Engineer: The target is a nucleotidyltransferase domain-containing protein from Adlercreutzia, possibly just one domain: MGNCFLAPRWPLGPSGRSRVTLAVSIWSARGGVVENSAIRTPAHPVGISDGLIEELASAIAGRVPGVRELILFGSRADGTYSSDSDLDLFVLVDGYERDRLHTTMACAAAAAAPARRRGLKRDVIAASVGDYRQRRAMAGSVEQEVYLKGVTIYAA

The starting binder is a 68-residue minibinder: MSEEERRKAYREMKKLAGEVFDRADEEDADPDEVIEKLEKLYYDFVKKYPDKENKEFFEDVFLDILRR

Structure prediction before any mutation:
């Protein structure tokens, strides 16, 4: 019951993610309808549908407490993907309920059916805000790749 | 653990985790059942080598296995 804290709306660093540009585009297209979804439409093609993005967000946030963001990384984030490319997904959480491994297992399990229904192999890893902040400075880390090139598809 | 022991542990963990996933595919297992088996596997290794440095090693190995 201690997970009442809402995640900050902004990205955790100056990663260059296109969240603001995308939000402006969404508002223009809607003619004033207020978006109540936390879904973020990518500013460039990433090779997965809005339907899959919504399914991933619902499944993961429904199983895992404290999800702040879902962030694509790898080839889909940098635009070099093919139809056979993995779904490389980073899950940013407030904190681990038990530890990073258990949280990652839960996220991977939640993503499995949505990914399988689309013929995608999943590559899922989770990190707490604290671990993300520490590890994004480490050369070669997945956190650094996410920080520099990640594409946010969900933000609580 | 020595580097040789770490390499043997990595190969064994990867083999056993692969068998969990293979059986899950054959049985169309519930994701919660798969998680439970993977968690037991992880903790069995941690119990053998309880030092903090070994726990961190096993965590990193398991995260690597889950990605691939």
């Amino acid at each position: 019951m201690g997970n009442c804290f809402l995640a900050p709306r902004w990205p955790l660093g100056p990663s260059g993610r296109s969240r603001v540009t995308l939000a402006v585009s969404i508002w223009s297209a809607r003619g004033g309808v207020v978006e109540n979804s936390a879904i973020r439409t990518p500013a460039h093609p990433v090779g997965i549908s809005d339907g899959l993005i919504e399914e991933l967000a619902s499944a993961i946030a429904g199983r895992v407490p404290g999800v702040r963001e879902l962030i694509l990384f790898g080839s889909r984030a940098d635009g070099t993907y093919s139809s056979d490319s993995d779904l490389d997904l980073f899950v940013l959480v407030d904190g681990y309920e038990r530890d990073r491994l258990h949280t990652t297992m839960a996220c991977a399990a939640a993503a499995a059916a949505p990914a399988r229904r689309r013929g995608l192999k999943r590559d899922v890893i989770a990190a707490s805000v604290g671990d993300y902040r520490q590890r994004r400075a480490m050369a070669g880390s997945v956190e650094q790749e996410v920080y520099l090139k990640g594409v946010t598809i969900y933000a609580a | 653990m020595s580097e040789e022991e770490r390499r043997k542990a990595y190969r064994e963990m990867k083999k056993l985790a692969g068998e969990v996933f293979d059986r899950a595919d054959e049985e169309d297992a519930d994701p919660d059942e798969v998680i439970e088996k993977l968690e037991k596997l992880y903790y069995d290794f941690v119990k053998k080598y309880p030092d903090k440095e070994n726990k961190e090693f096993f965590e990193d190995v398991f995260l690597d296995i889950l990605r691939r």

Where does it sit?

Analyst: Its second and third helices cover a helical target surface around L101, T104, M105, A106 and A109, with target R63, R98 and D123 offering salt bridges. Every structure and binding effect here is computed, not measured. Each variant mutates the template, meaning the best binder so far.

Engineer: Binder F62 rests against target L101 and M105, and L63 against R100, L101 and T104. Does F62->Y with L63->E favour binding or disfavour it?

Analyst: The prediction disfavours it, and no reliable bound arrangement emerges. Both mutations bring polar groups to a greasy patch, where shedding water is probably costly.

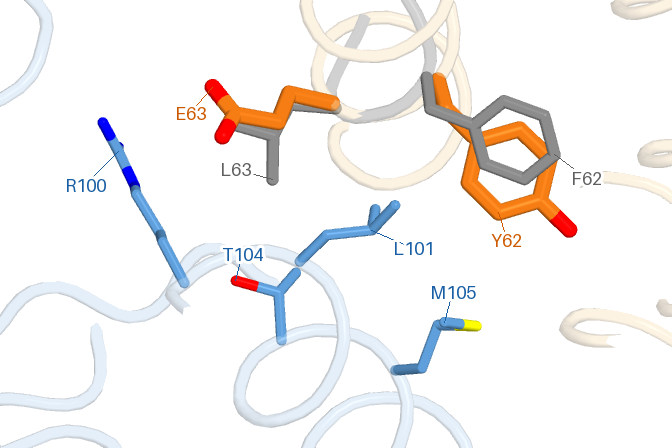
L63->E and F62->Y near target R100, L101, T104 and M105, with old side chains gray, new ones orange and target residues blue. Each close-up shows one of several predicted models, with close polar atoms joined by dashes; the text counts only contacts that most of the models share.

Engineer: Any binding penalty from F62->Y with R68->N? The binder's terminal R68 has no consistent partner.

Analyst: Yes, a predicted penalty, again without a trustworthy placement. The shared tyrosine makes its hydroxyl a suspect, though it never appears alone.

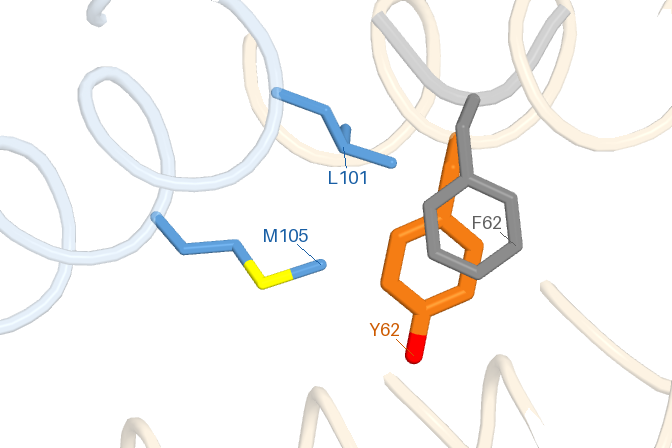
F62->Y beside target L101 and M105.

Engineer: I'm deciding whether to order V34->I with K40->E. Neither old residue, both in helix 2, holds a lasting target contact. Better or worse than the template?

Analyst: Far better in the prediction, so this becomes the template. I34 reaches target A109, while E40 makes no regular contact. Binder E39 and Y43 engage target H102, and Y42 gains M105, although R67 loses its salt bridge to target D123. Isoleucine's extra carbon may fill space above the small alanine, but E40 could contribute too.

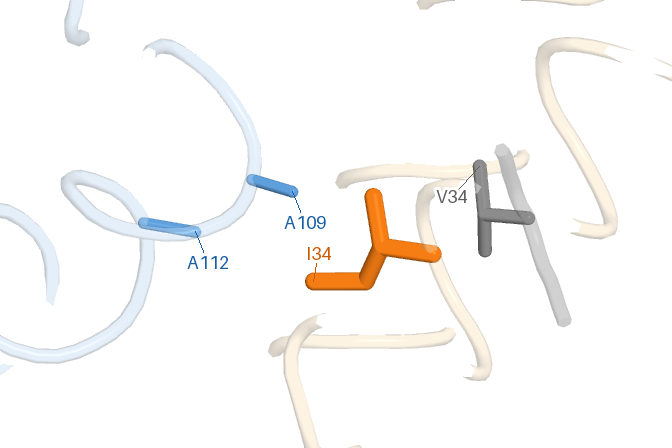
V34->I near target A109 and A112.

Engineer: Would D28->A with Y42->D be worth keeping? Loop residue D28 pairs with target R116, and Y42 covers target L101 and M105.

Analyst: No, modelled binding declines sharply. Both replacements only graze those partners, and binder Y43 and R68 lose hydrogen bonds to target H102 and K121. Removing a salt bridge and swapping a ring for a charge could each hurt.

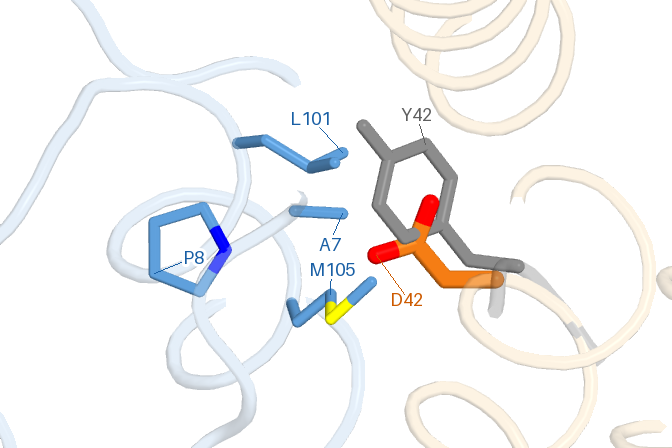
Y42->D near target A7, P8, L101 and M105, with the old binder superimposed on the new pose.

Engineer: Binder E39 pairs with target R98 and touches H102; L63 now also reaches target I125. Does E39->D with L63->Y favour binding?

Analyst: It strongly disfavours predicted binding. D39 keeps the salt bridge and hydrogen-bonds to H102. Y63 bonds to the backbone of target L101 but leaves I125, and the Y43 and R68 hydrogen bonds disappear. The new polar contacts apparently cannot compensate for an altered fit.

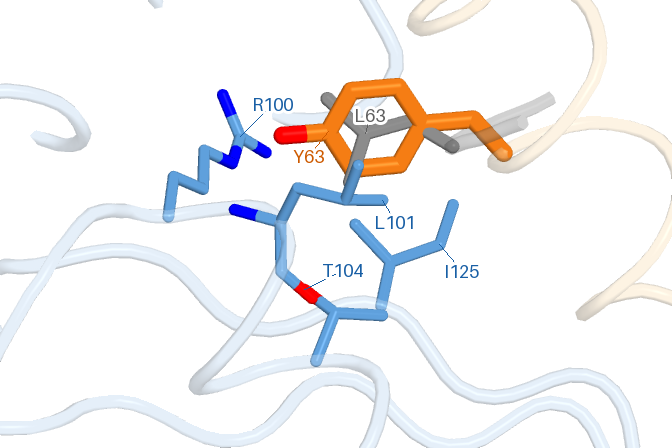
L63->Y among target R100, L101, T104 and I125.

Engineer: Any penalty from E39->G with L66->K? E39 has those same partners, while L66 lies on target T104 and M105 and bonds backbone to backbone with V124.

Analyst: Yes, a large computed penalty, with no credible docking. Glycine removes the salt bridge and tends to loosen helices, while lysine puts charge where leucine presumably excludes water.

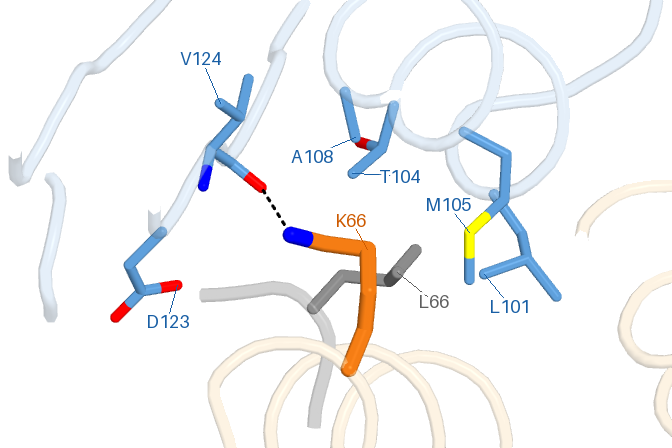
L66->K near target L101, T104, M105, A108, D123 and V124.

Engineer: Is D28->E with L63->K better or worse to order? It changes the acid facing target R116 and the leucine between target R100, L101, T104 and I125.

Analyst: Worse; expected binding drops steeply. E28 hardly reaches R116, and K63 retains only L101. Keeping the charge at 28 doesn't keep the salt bridge, and lysine probably dislikes sitting near R100.

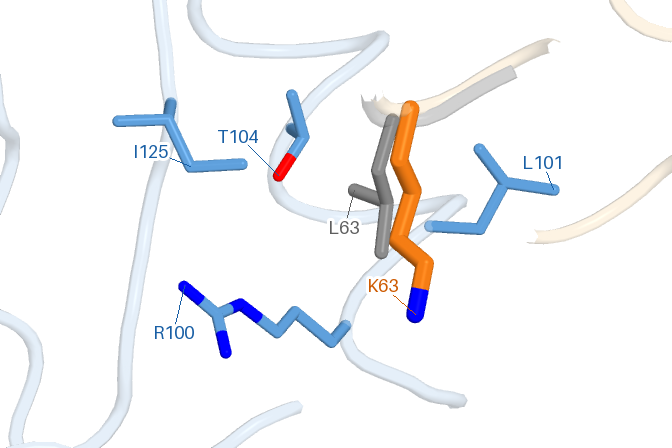
L63->K among target R100, L101, T104 and I125.

Engineer: Helix 1 sets F21 against target A108, A112 and R122. Would F21->W be worth keeping alongside L63->A, at that same leucine?

Analyst: No, predicted binding falls a long way. W21 keeps A108 but trades A112 and R122 for A109, while A63 merely brushes L101. Binder L66 also loses its backbone bond to target V124. Alanine probably leaves a gap, and new salt bridges elsewhere don't rescue the variant.

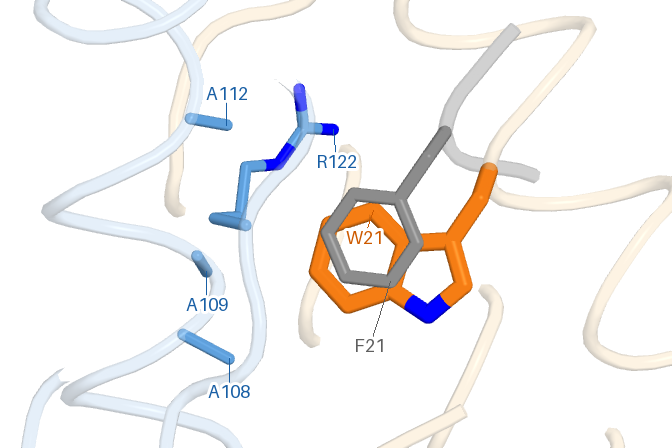
F21->W near target A108, A109, A112 and R122.

Engineer: Binder D25 forms a salt bridge with target R116, and D32 with target R63. Does D25->E with D32->N help or hinder?

Analyst: It greatly hinders modelled binding. E25 still touches R116 and N32 hydrogen-bonds to R63, but both salt bridges vanish. These arginines seem to need the right reach as well as the right charge.

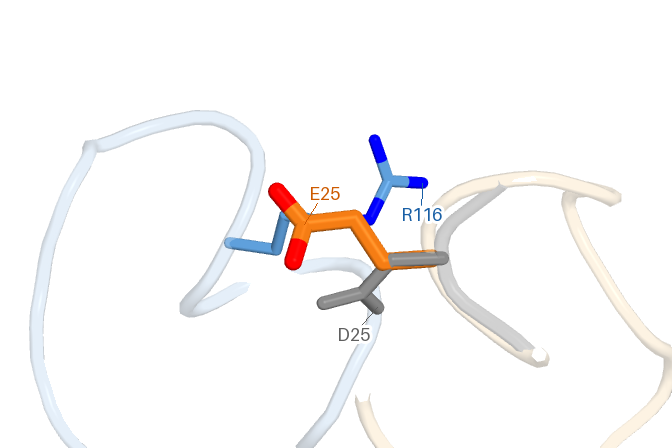
D25->E beside target R116, with the old binder superimposed on the new pose.

Engineer: Any cost from Y43->P with F62->L? Y43 hydrogen-bonds to target H102, and F62 meets L101 and M105.

Analyst: Yes, a heavy predicted cost. P43 lets go of the target, and L62 keeps only L101. Proline lacks the backbone hydrogen a helix needs, so it may distort helix 2; leucine's share is unclear.

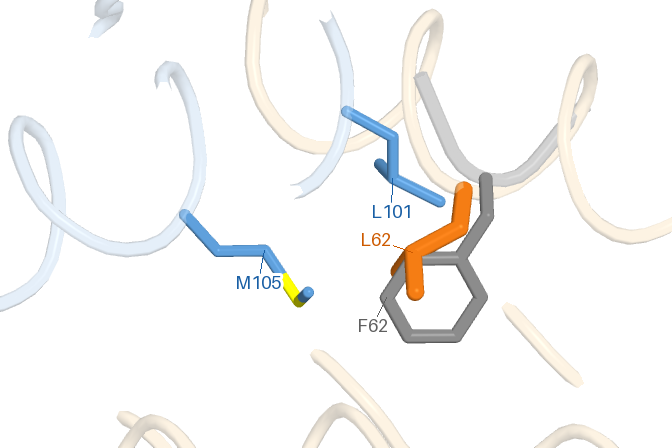
F62->L near target L101 and M105, with the old binder superimposed on the new pose.

Engineer: Should I order F21->Y with L63->V? That alters the ring on target A108, A112 and R122, and the leucine that reaches I125.

Analyst: Expect far worse binding; the placement is uncertain. Valine is shorter and less comfortable in helices, and tyrosine adds a hydroxyl beside alanines. Every replacement of L63 accompanies a loss, suggesting leucine's shape matters, though each comes with another mutation.

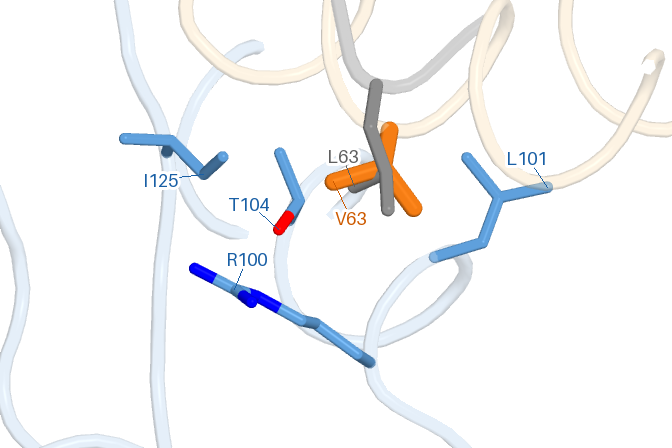
L63->V near target R100, L101, T104 and I125, with the variant overlaid on the template's pose.

Engineer: Y42 and F62 both cover target L101 and M105. Would Y42->L with F62->R be worth adopting?

Analyst: No, computed binding declines severely, and no dependable complex forms. Arginine's charge against that hydrophobic patch is a plausible cause, although losing the ring at 42 may matter too.

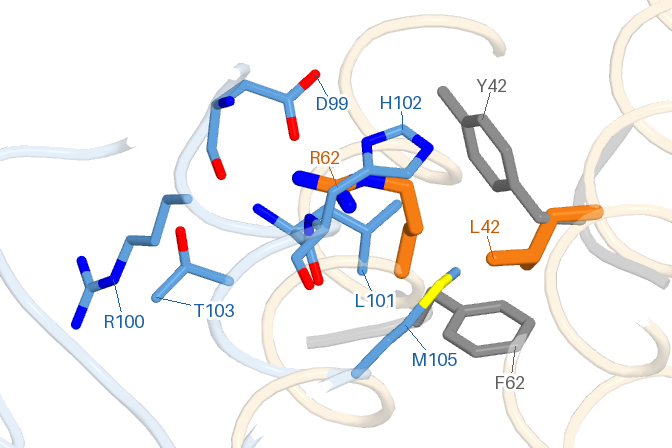
F62->R and Y42->L near target D99, R100, L101, H102, T103 and M105, with the variant overlaid on the template's pose.

Engineer: Binder P31 nestles against target R63, A109 and A110, while E59 sits near the similarly charged target D99. Does P31->T with E59->L favour binding?

Analyst: It disfavours it in the model. L59 removes the apparent repulsion and reaches target L101, while T31 keeps the alanines but loses R63. Proline may suit the start of helix 2, but these contacts don't settle the cause.

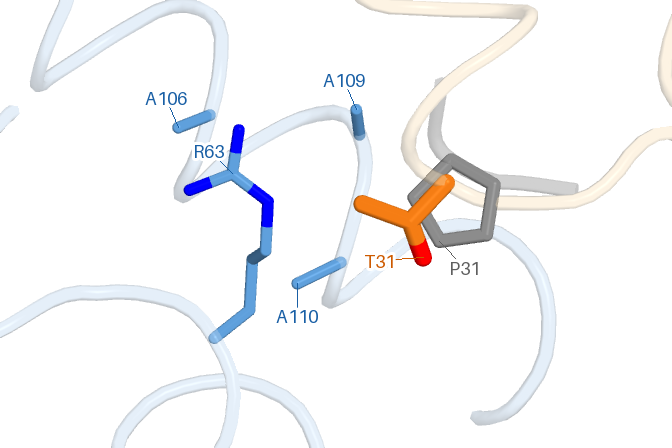
P31->T near target R63, A106, A109 and A110.

Engineer: Any penalty from I34->M with E59->L? That changes the residue on target A109 and the acid near D99.

Analyst: Yes, a large predicted one, with no convincing binding position. Flexible methionine may fit less snugly than isoleucine. E59->L is common to both of these variants, so it is suspect too.

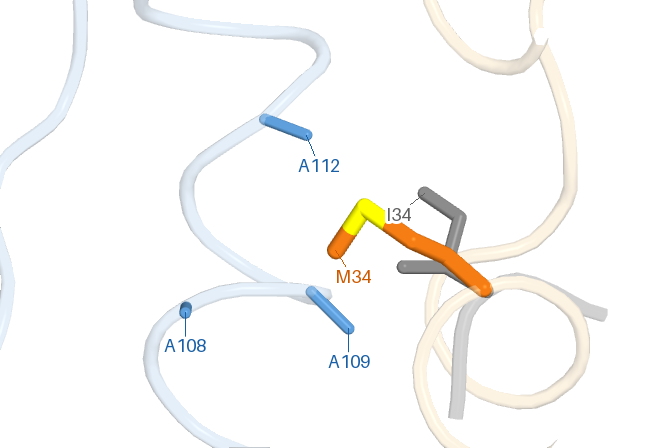
I34->M near target A108, A109 and A112, with the variant overlaid on the template's pose.

Engineer: What about ordering Y42->F with F62->M, changing both rings over target L101 and M105? Better or worse?

Analyst: Better; predicted binding improves, and this becomes the template. F42 and M62 both contact L101 but no longer M105, while binder Y43 leans against target H102. Both stay nonpolar and may fit around L101 more comfortably, though the contacts alone don't explain the gain or apportion it.

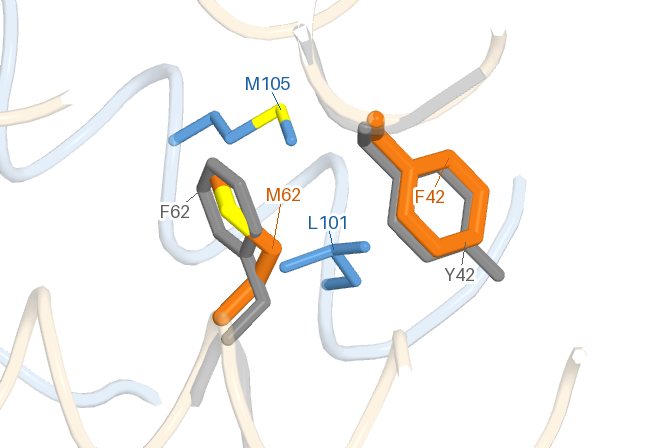
F62->M and Y42->F beside target L101 and M105.

Engineer: E39 now touches target H102 and M105 while pairing with R98, and F42 sits on L101. Would E39->D with F42->E be worth keeping?

Analyst: No, modelled binding declines drastically. D39 loses the salt bridge and scarcely meets H102 or M105. E42 leaves L101 to hydrogen-bond with H102, displacing binder Y43's contact. As with Y42->D, an acid seems a poor substitute for a hydrophobic ring.

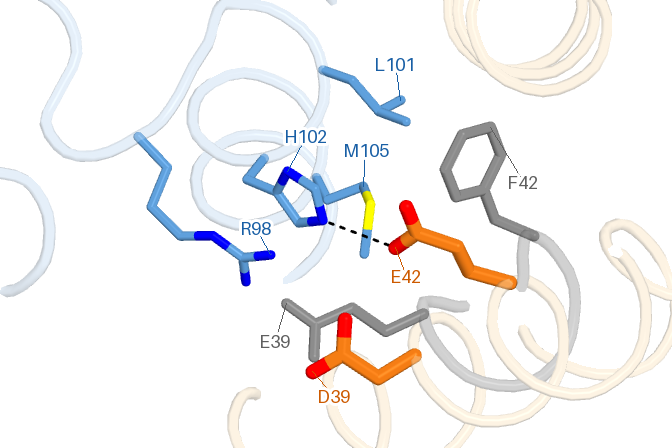
E39->D and F42->E near target R98, L101, H102 and M105.

Engineer: Which design comes out best?

Analyst: The one carrying V34->I, K40->E, Y42->F and F62->M. It has a confidently modelled interface and far better predicted binding than the start: MSEEERRKAYREMKKLAGEVFDRADEEDADPDEIIEKLEELFYDFVKKYPDKENKEFFEDVMLDILRR

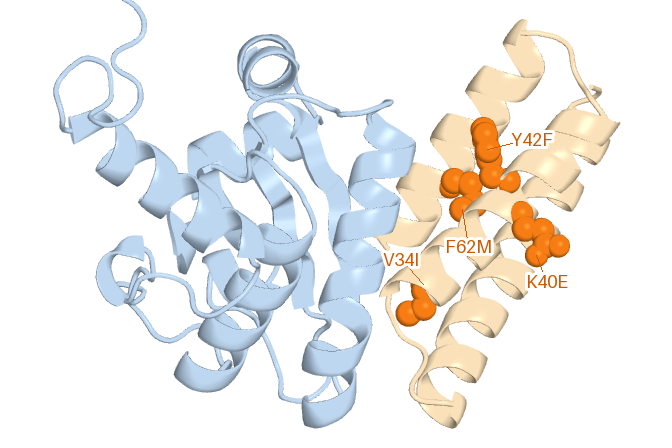
The final complex, with the target pale blue, the binder pale orange and side chains that differ from the start as orange spheres.

Engineer: So what does this target want from a binder?

Analyst: The predictions favour a close-fitting nonpolar centre: binder F42 and M62 on target L101, L38 and L66 on M105, and L63 between R100, L101, T104 and I125. The target's alanines, from A106 to A112, take hydrophobic cover from binder F21, P31, I34 and I35, and target H102 takes binder Y43.

Around that centre, they favour acids of the right length: binder D25 and D28 for target R116, D32 for R63, and E39 for R98. Binder L66 and R68 add backbone hydrogen bonds to target V124 and K121.

They argue against charges at binder positions 42, 62, 63 and 66, resizing F21 or L63, casually exchanging aspartate and glutamate, and putting glycine or proline inside helix 2. Because the mutations come in pairs, each single-position preference remains an inference.